Computational notebook: a nanobody against a cyclic nucleotide-binding domain-containing protein

The site poses a mixed chemical problem. Its strands offer greasy side chains, among them Val70, Ile72, Leu82, Leu85 and Phe91, while charged residues such as Glu74, Arg80, Glu93, Lys100 and Arg102 stand close by. A binder has to bury oil without stranding charge. The target is a cyclic nucleotide-binding domain-containing protein from an unclassified Elusimicrobiota, and the binder is a nanobody. Structures and outcomes here are all computed predictions; nothing was measured in the laboratory. Each variant is built on the current lead and compared with it. Numbering simply counts along each chain shown.

Target: MNKLPLTDADTVLFTHVVKKINFFASMNMGLLEKILARINYYQYSAGEKVCKQGDPGDAFYVIGEGKLAVSIREAFLFSRTLATLSPGDCFGEMALLDRKPRNATVTSAEPSKVFVLTVEQFDQVLAENPAFKQEMKRLANDRQFEIDHKK

Starting nanobody: QVQLQESGGGSVQPGGSLTLSCAASGYSLFVNIGGWFRQAPGKENEGVAAIEVFEGDTTYADSVKGRFTISRDNAKDTVYLRMNSLKPEDTAIYYCASQQLFIGYLRVETYWGQGTQVTVSS

Modelled complex:
Amino acid sequence: MNKLPLTDADTVLFTHVVKKINFFASMNMGLLEKILARINYYQYSAGEKVCKQGDPGDAFYVIGEGKLAVSIREAFLFSRTLATLSPGDCFGEMALLDRKPRNATVTSAEPSKVFVLTVEQFDQVLAENPAFKQEMKRLANDRQFEIDHKK
Amino acid sequence: QVQLQESGGGSVQPGGSLTLSCAASGYSLFVNIGGWFRQAPGKENEGVAAIEVFEGDTTYADSVKGRFTISRDNAKDTVYLRMNSLKPEDTAIYYCASQQLFIGYLRVETYWGQGTQVTVSS
């Protein structure tokens, strides 16, 4: 994977996608700008793993370009694609709130560009705004409820 | 949360047939993948058959291809395993399973049934 510079178009895309998530939607632009100043944008080759089964859940990802595939090795006999992710999709956002070990692999299905925000990067931003950190815990419980009951 | 209950097990002679059922109680049961595993005494779990719930794609272990058929009834939240031409080596406890992807955590959770005994004896 290669680190990419962020363009204005990239930051608009990231902002648009994350505003669909309740705890990002409540952020003012100042906080979002601090996140954008720290976030990494990576290019992945086809077949390259973005994250591996068994890795700690320590980052949030947003797809800017390309296509990713989500799989596990023991999906009832063999590796099986469980989902495909396209530009505008995101995954792993619960790592920002409640770290759980991953057990799925995400592989770049074609050349792809992915935003990566680590827990450490996010925590640095929140350390400067304790009031928002408390509100985010409340909003995260709502997001967790949505995810747990999605059909 | 998700509770799975198998039924339809029993004893048959070689060449016989059985159909296993797996029904949910509680929440949504089969969201991404439904499937069957089996475990014979002293052996590890072996995947038998799986069905992708939305598109209906199926996959089978080589040892059961052509003899077993997995199917689903989404209205009843039930997955079936039709087993034909049964052999003594098919003797095992058969477990129903559901795999659900929680993309926000990048985790797949597997929910297991209690198991149902299938015995094929001469």

1. The first variant makes four swaps: valine in place of Asp57 in CDR2, and isoleucine in place of Gln99, methionine in place of Phe102 and aspartate in place of Tyr105, all in CDR3. In the start, Asp57 grazes target Arg80, Gln99 lies against Phe76, Phe102 brushes Ile147 and Asp148, and Tyr105 covers Met94, Lys100 and Gln144, with a hydrogen bond to Gln144. The variant is a poorer predicted binder, so the start remains the current lead. The whole nanobody shifts in the model. Asp105 keeps Met94 and forms a salt bridge with Arg143, but Ile99 only skims Ile72 and Leu77, and Met102 finds no lasting contact. The small, charged aspartate probably cannot replace the broad tyrosine surface, though four swaps share the result.

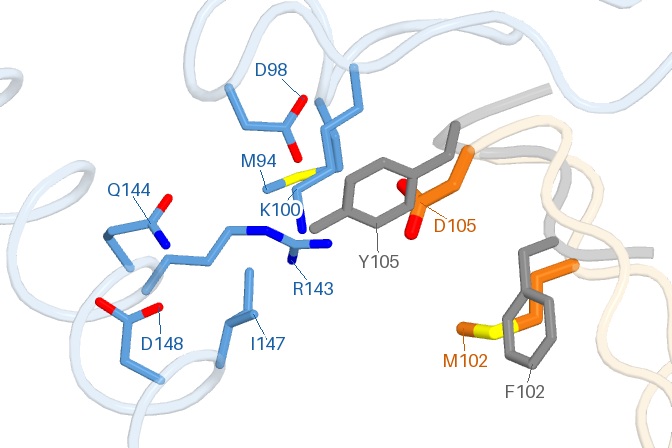
Close-up of aspartate in place of Tyr105 and methionine in place of Phe102, with the old side chains gray, the new ones orange and target residues Met94, Asp98, Lys100, Arg143, Gln144, Ile147 and Asp148 blue. The close-ups each come from a single predicted structure, whose polar contacts are dashed; a bond that most other predictions lack is treated as absent in the text.

2. Next come aspartate in place of Ser28 (CDR1), valine in place of Thr58 (CDR2), and alanine in place of Leu106 and lysine in place of Arg107 (CDR3). Ser28 touches nothing steadily and Thr58 grazes Arg80. Leu106 is buried among Cys51, Phe91, Arg102, Ala104 and Val106 of the target; Arg107 lies on Lys100 and Pro101 and hydrogen-bonds to the backbone of Pro101. By the score this variant is inferior, and the lead is unchanged. Ala106 reaches only Arg102, and Lys107 merely grazes Asn103 and Ala104. Alanine is likely too small to fill the space leucine occupies.

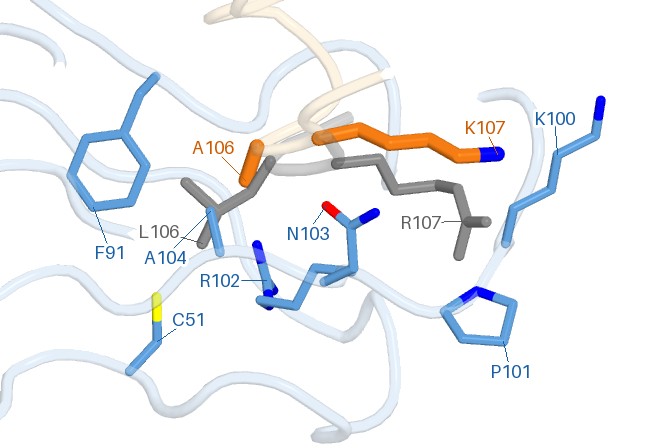
Close-up of alanine in place of Leu106 and lysine in place of Arg107, with target residues Cys51, Phe91, Lys100, Pro101, Arg102, Asn103 and Ala104.

3. This variant tries methionine in place of Glu52 and leucine in place of Asp57, both in CDR2 and both grazing Arg80, together with phenylalanine in place of the buried Leu106. It is predicted to weaken binding by a large margin, and the lead stands. The model gives no trustworthy arrangement of the complex, so there are no new contacts to read. A bulkier ring may not fit where Leu106 sits, but the swaps are not separated.

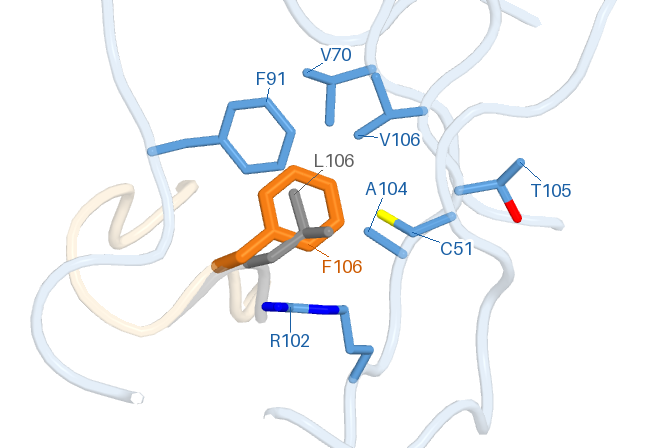
Close-up of phenylalanine in place of Leu106, with target residues Cys51, Val70, Phe91, Arg102, Ala104, Thr105 and Val106.

4. Here valine takes the place of Ile33 and arginine that of Gly35, both in CDR1, with serine in place of Tyr105. Ile33 lies on Phe76, Arg80 and Leu82, Gly35 skims Phe76, and Tyr105 has the contacts described in the first variant. The result is a poorer predicted binder, and the start is kept. Val33 holds only Leu82. Arg35 gains a salt bridge with Glu74, and Ser105 keeps Met94 and hydrogen-bonds to Glu146. Ala97 and Gln99 both lose Phe76. The new polar links probably do not repay the lost packing.

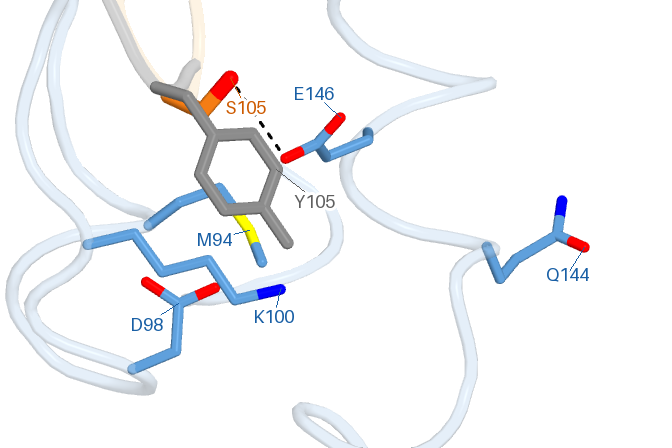
Close-up of serine in place of Tyr105, with target residues Met94, Asp98, Lys100, Gln144 and Glu146.

5. Three swaps follow: tryptophan in place of Ile33, asparagine in place of Gly104 and tyrosine in place of Val108. Gly104, in CDR3, pairs backbone to backbone with target Gly92, Glu93 and Met94. Val108, at the far end of that loop, lies on Ile72 and Leu82, and its backbone bonds to Asn103. The variant is inferior by the score and is set aside. With no reliable placement in the model, the contacts cannot say which swap matters. All three side chains are larger than those they replace, so crowding is a possible cause.

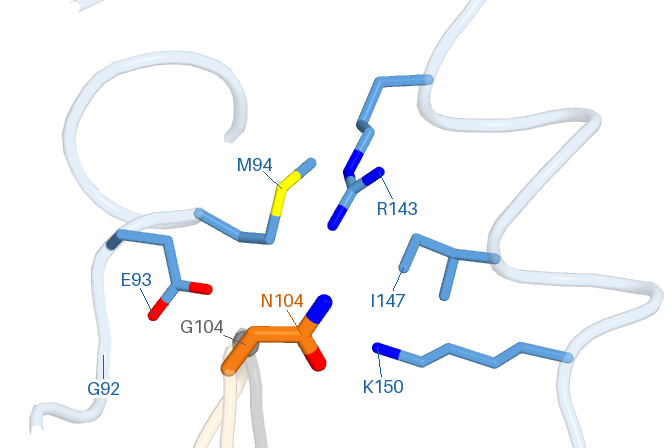
Close-up of asparagine in place of Gly104, with target residues Gly92, Glu93, Met94, Arg143, Ile147 and Lys150.

6. Now isoleucine replaces Val31 in CDR1, lysine replaces Gln99 and leucine replaces Ile103. Val31 has no steady contact and Gln99 lies on Phe76. Ile103 sits on Leu85 and Phe91 while its backbone pairs with Gly92. This variant is a far better predicted binder and becomes the current lead. Lys99 forms a salt bridge with Glu74 and lies along Leu77; Leu103 keeps all of Ile103's contacts, and Ile31 still touches nothing steadily. The opposite charges of Lys99 and Glu74 offer a likely reason, though the swaps are not tested apart.

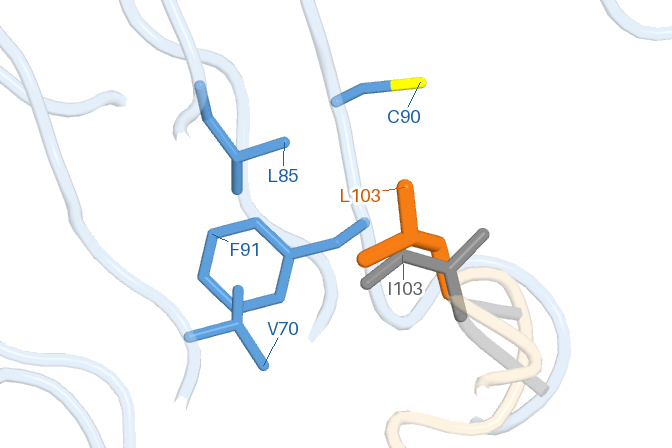
Close-up of leucine in place of Ile103, with target residues Val70, Leu85, Cys90 and Phe91.

7. On this lead, phenylalanine replaces Tyr27 in CDR1, serine replaces Leu103, alanine replaces Gly104 and tryptophan replaces Tyr105. Tyr27 now only grazes Lys150, and Leu103 and Gly104 have the contacts already given. Tyr105 covers Met94 and Lys100, its backbone bonded to Arg102. The variant is predicted to weaken binding, and the lead holds. Phe27 meets Lys151, Ala104 keeps the backbone pairing, and Trp105 spreads over Met94, Lys100, Gln144 and Ile147. Ser103 keeps its backbone bond but loses Leu85 and Phe91. A small polar side chain is probably a poor match for that greasy patch.

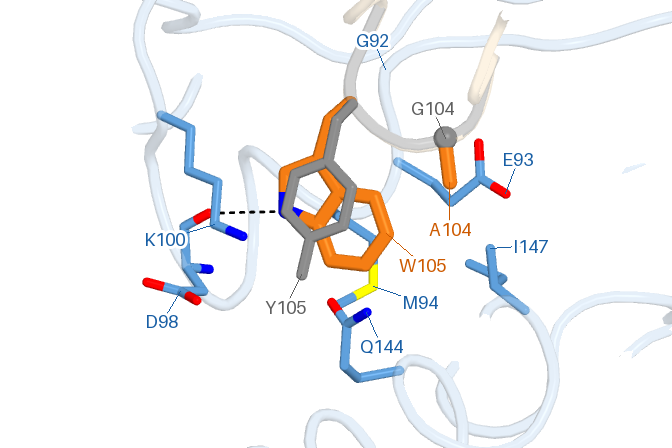
Close-up of tryptophan in place of Tyr105 and alanine in place of Gly104, with target residues Gly92, Glu93, Met94, Asp98, Lys100, Gln144 and Ile147.

8. The swaps are aspartate in place of Thr58, tryptophan in place of Gln100 in CDR3, arginine in place of Gly104 and leucine in place of Tyr105. Thr58 and Gln100 only graze Arg80 and Lys150, respectively. By the score the variant is much inferior, and the lead does not change. Arg104 retains the backbone pairing and adds a salt bridge with Glu93, while Leu105 lies on Met94 and Asp98 but leaves Lys100. Asp58 and Trp100 touch nothing steadily. The listed contacts do not explain so large a drop.

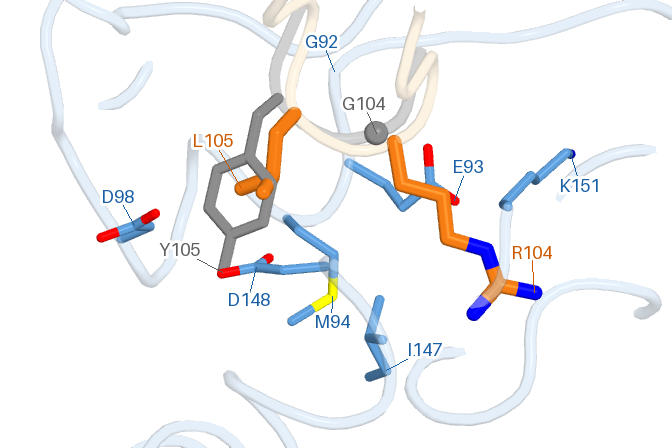
Close-up of arginine in place of Gly104 and leucine in place of Tyr105, with target residues Gly92, Glu93, Met94, Asp98, Ile147, Asp148 and Lys151.

9. Phenylalanine in place of Leu101, glutamine in place of Leu106 and serine in place of Arg107 all fall in CDR3. Leu101 lies on Val70 and Leu82, and Leu106 is still buried. Arg107 lies on Lys100 and Asn103 and bonds to the backbone of Pro101. The variant is a far poorer predicted binder, leaving the lead in place. The complex cannot be modelled with confidence. Glutamine's polarity probably suits the greasy surroundings of Leu106 badly, but the other two swaps may contribute.

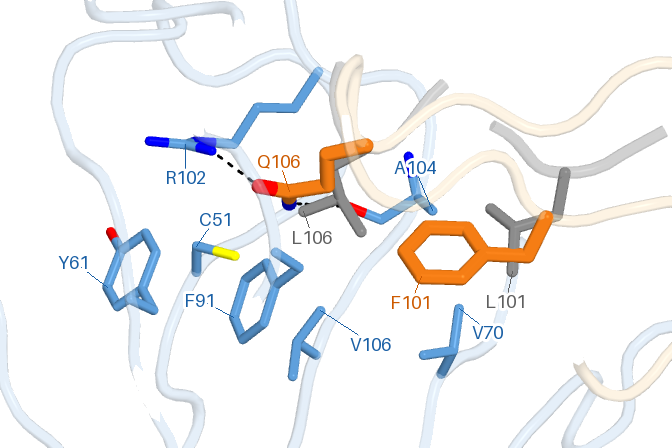
Close-up of glutamine in place of Leu106 and phenylalanine in place of Leu101, with target residues Cys51, Tyr61, Val70, Phe91, Arg102, Ala104 and Val106.

10. Serine replaces Thr59 in CDR2, tyrosine replaces Leu103 and arginine replaces Tyr105. Thr59 lies on Phe76 and hydrogen-bonds to Arg80. Binding is predicted to weaken greatly, so the lead is retained. Ser59 only grazes its neighbours. Tyr103 reaches Ala83, Leu85, His149, Lys150 and Lys151 but loses Phe91. Arg105 forms salt bridges with Asp98 and Glu146, yet it also sits near Lys100, and that like charge may carry a cost.

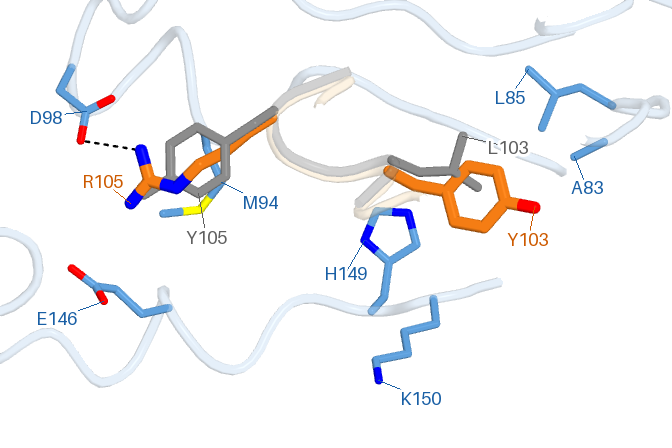
Close-up of tyrosine in place of Leu103 and arginine in place of Tyr105, with target residues Ala83, Leu85, Met94, Asp98, Glu146, His149 and Lys150.

11. Tryptophan in place of Leu101, lysine in place of Gly104 and asparagine in place of Arg107 make up this variant. The old residues hold the contacts already described: Leu101 on the greasy strands, Gly104 through its backbone, Arg107 around Lys100 and Pro101. It is far inferior by the score, and the lead carries on. Again no dependable arrangement emerges. Tryptophan may be too large beside Val70 and Leu82, but the model cannot isolate it.

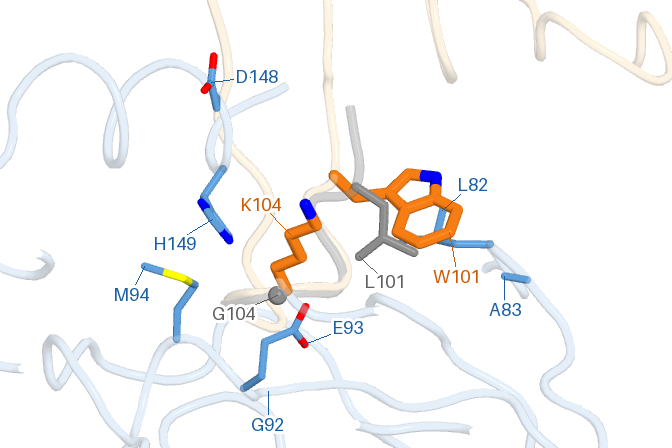
Close-up of lysine in place of Gly104 and tryptophan in place of Leu101, with target residues Leu82, Ala83, Gly92, Glu93, Met94, Asp148 and His149.

12. Asparagine replaces Phe30 in CDR1, valine replaces Glu52 and leucine replaces Phe54 in CDR2, and serine replaces Gly104. Phe30 and Phe54 make no steady contact, Glu52 grazes Thr81, and Gly104 keeps its backbone pairing. This variant is a better predicted binder and becomes the current lead. Val52 now lies on Arg80, and Leu54 on Thr81, Leu82 and Ala83. Ser104 preserves the backbone bonds, and Asn30 remains without steady contact. The added greasy contact from CDR2 is a plausible reason, with credit still shared.

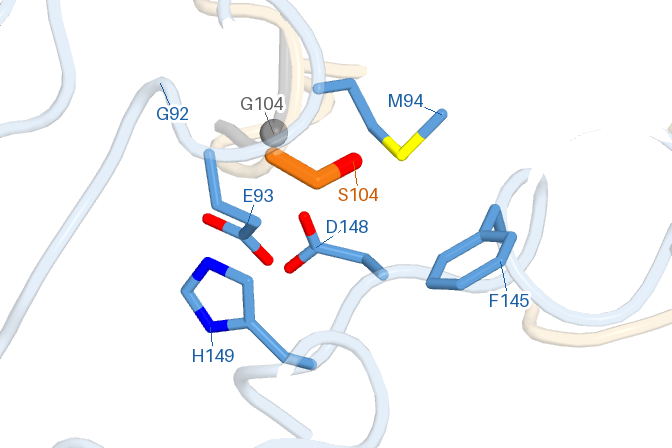
Close-up of serine in place of Gly104, with target residues Gly92, Glu93, Met94, Phe145, Asp148 and His149.

13. Leucine replaces Ile33, lysine replaces Thr58 and glutamate replaces Tyr105. Ile33 now lies on Leu77 and Leu82, Thr58 grazes Arg80, and Tyr105 covers Met94, Asp98 and Lys100, its backbone bonded to Arg102. The score barely distinguishes this variant from the lead, which is kept. Leu33 and Lys58 repeat the old contacts, while Glu105 holds only Met94. Ser104 gains Glu93, but Arg107 loses Lys100 and Asn103. Gains and losses may roughly cancel.

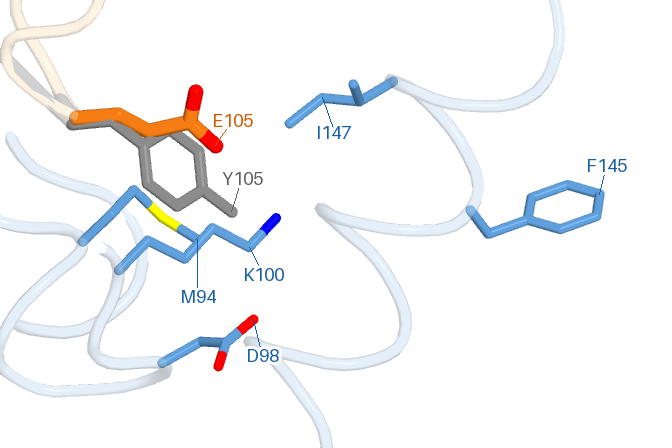
Close-up of glutamate in place of Tyr105, with target residues Met94, Asp98, Lys100, Phe145 and Ile147.

14. Phenylalanine replaces Asp57, serine replaces Thr59 and alanine replaces Tyr105. Asp57 grazes Arg80, Thr59 holds Phe76 and Arg80, and Tyr105 is as before. The outcome is a poorer predicted binder, and the lead remains. Phe57 gains Leu77 and Arg80, but Ser59 loses its hydrogen bond to Arg80 and Ala105 keeps only Met94. Alanine's small size probably leaves part of the tyrosine's surface uncovered.

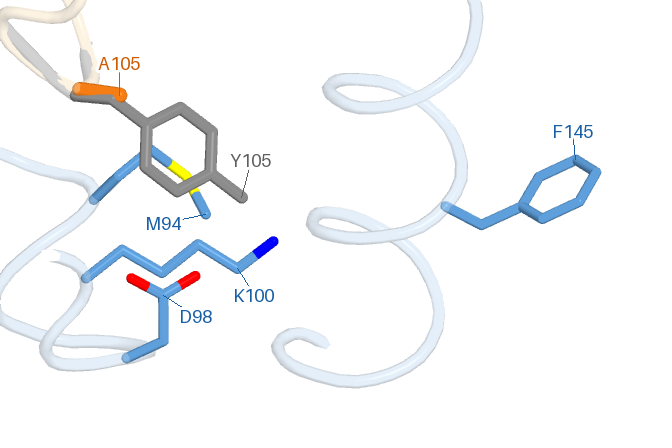
Close-up of alanine in place of Tyr105, with target residues Met94, Asp98, Lys100 and Phe145.

15. Threonine replaces Ile33, asparagine replaces Leu54, serine replaces Asp57 and alanine replaces Ser104. Ile33 and Leu54 both lie on Leu82, Asp57 grazes Arg80, and Ser104 pairs through its backbone. Predicted binding weakens greatly, and the lead is not replaced. Thr33 only skims Leu82 and Asn54 loses steady contact, while Ala104 keeps the pairing and adds Glu93 and Ile147. Swapping two greasy side chains for polar ones is a likely cause.

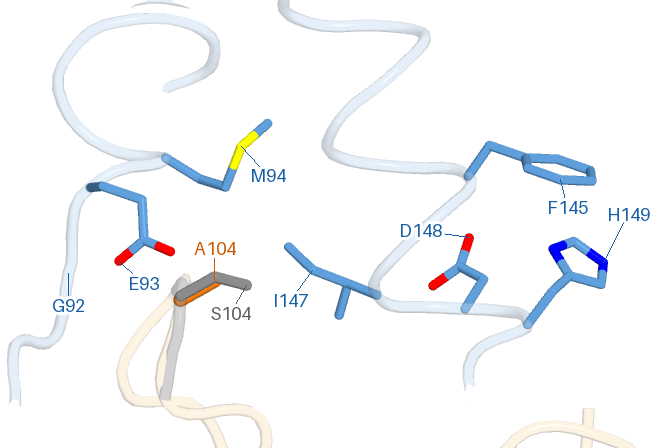
Close-up of alanine in place of Ser104, with target residues Gly92, Glu93, Met94, Phe145, Ile147, Asp148 and His149.

The overall best is the twelfth variant, a far better predicted binder than the start. It carries Asn30, Ile31, Val52, Leu54, Lys99, Leu103 and Ser104.

Final nanobody: QVQLQESGGGSVQPGGSLTLSCAASGYSLNINIGGWFRQAPGKENEGVAAIVVLEGDTTYADSVKGRFTISRDNAKDTVYLRMNSLKPEDTAIYYCASKQLFLSYLRVETYWGQGTQVTVSS

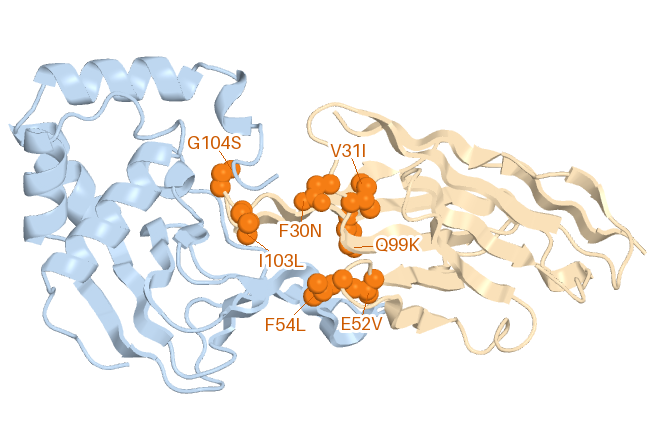
The whole final complex, with the target pale blue, the binder pale orange and the side chains that differ from the start shown as orange spheres.

What this target wants from a binder

The predictions favor a greasy CDR3 core. Binder Leu101 faces Val70 and Leu82, Leu103 faces Leu85 and Phe91, and Leu106 fills the space around Cys51, Phe91 and Val106. Smaller, polar or aromatic replacements at these positions appear only in poorer variants, always alongside other swaps. Position 33 favors a medium-sized greasy side chain: leucine appears in a tie, while valine, tryptophan and threonine accompany losses. In CDR2, Val52 and Leu54 extend this surface, and Thr59 is worth keeping for Phe76 and Arg80.

Charge pays where it has a partner. Lys99 suits Glu74, and Arg107 is best kept, since lysine, serine and asparagine there all come with poorer scores. A new salt bridge alone is no guarantee, as arginine at 104 or 105 shows.

Position 104 works mainly through its backbone. Serine is the one replacement for glycine found in an improved variant, and larger or charged side chains are best avoided. Tyr105 remains the safest choice for covering Met94 and Lys100; only glutamate, in a mixed variant, matches it. Because swaps always came in groups, these are leanings to test one at a time, not settled rules.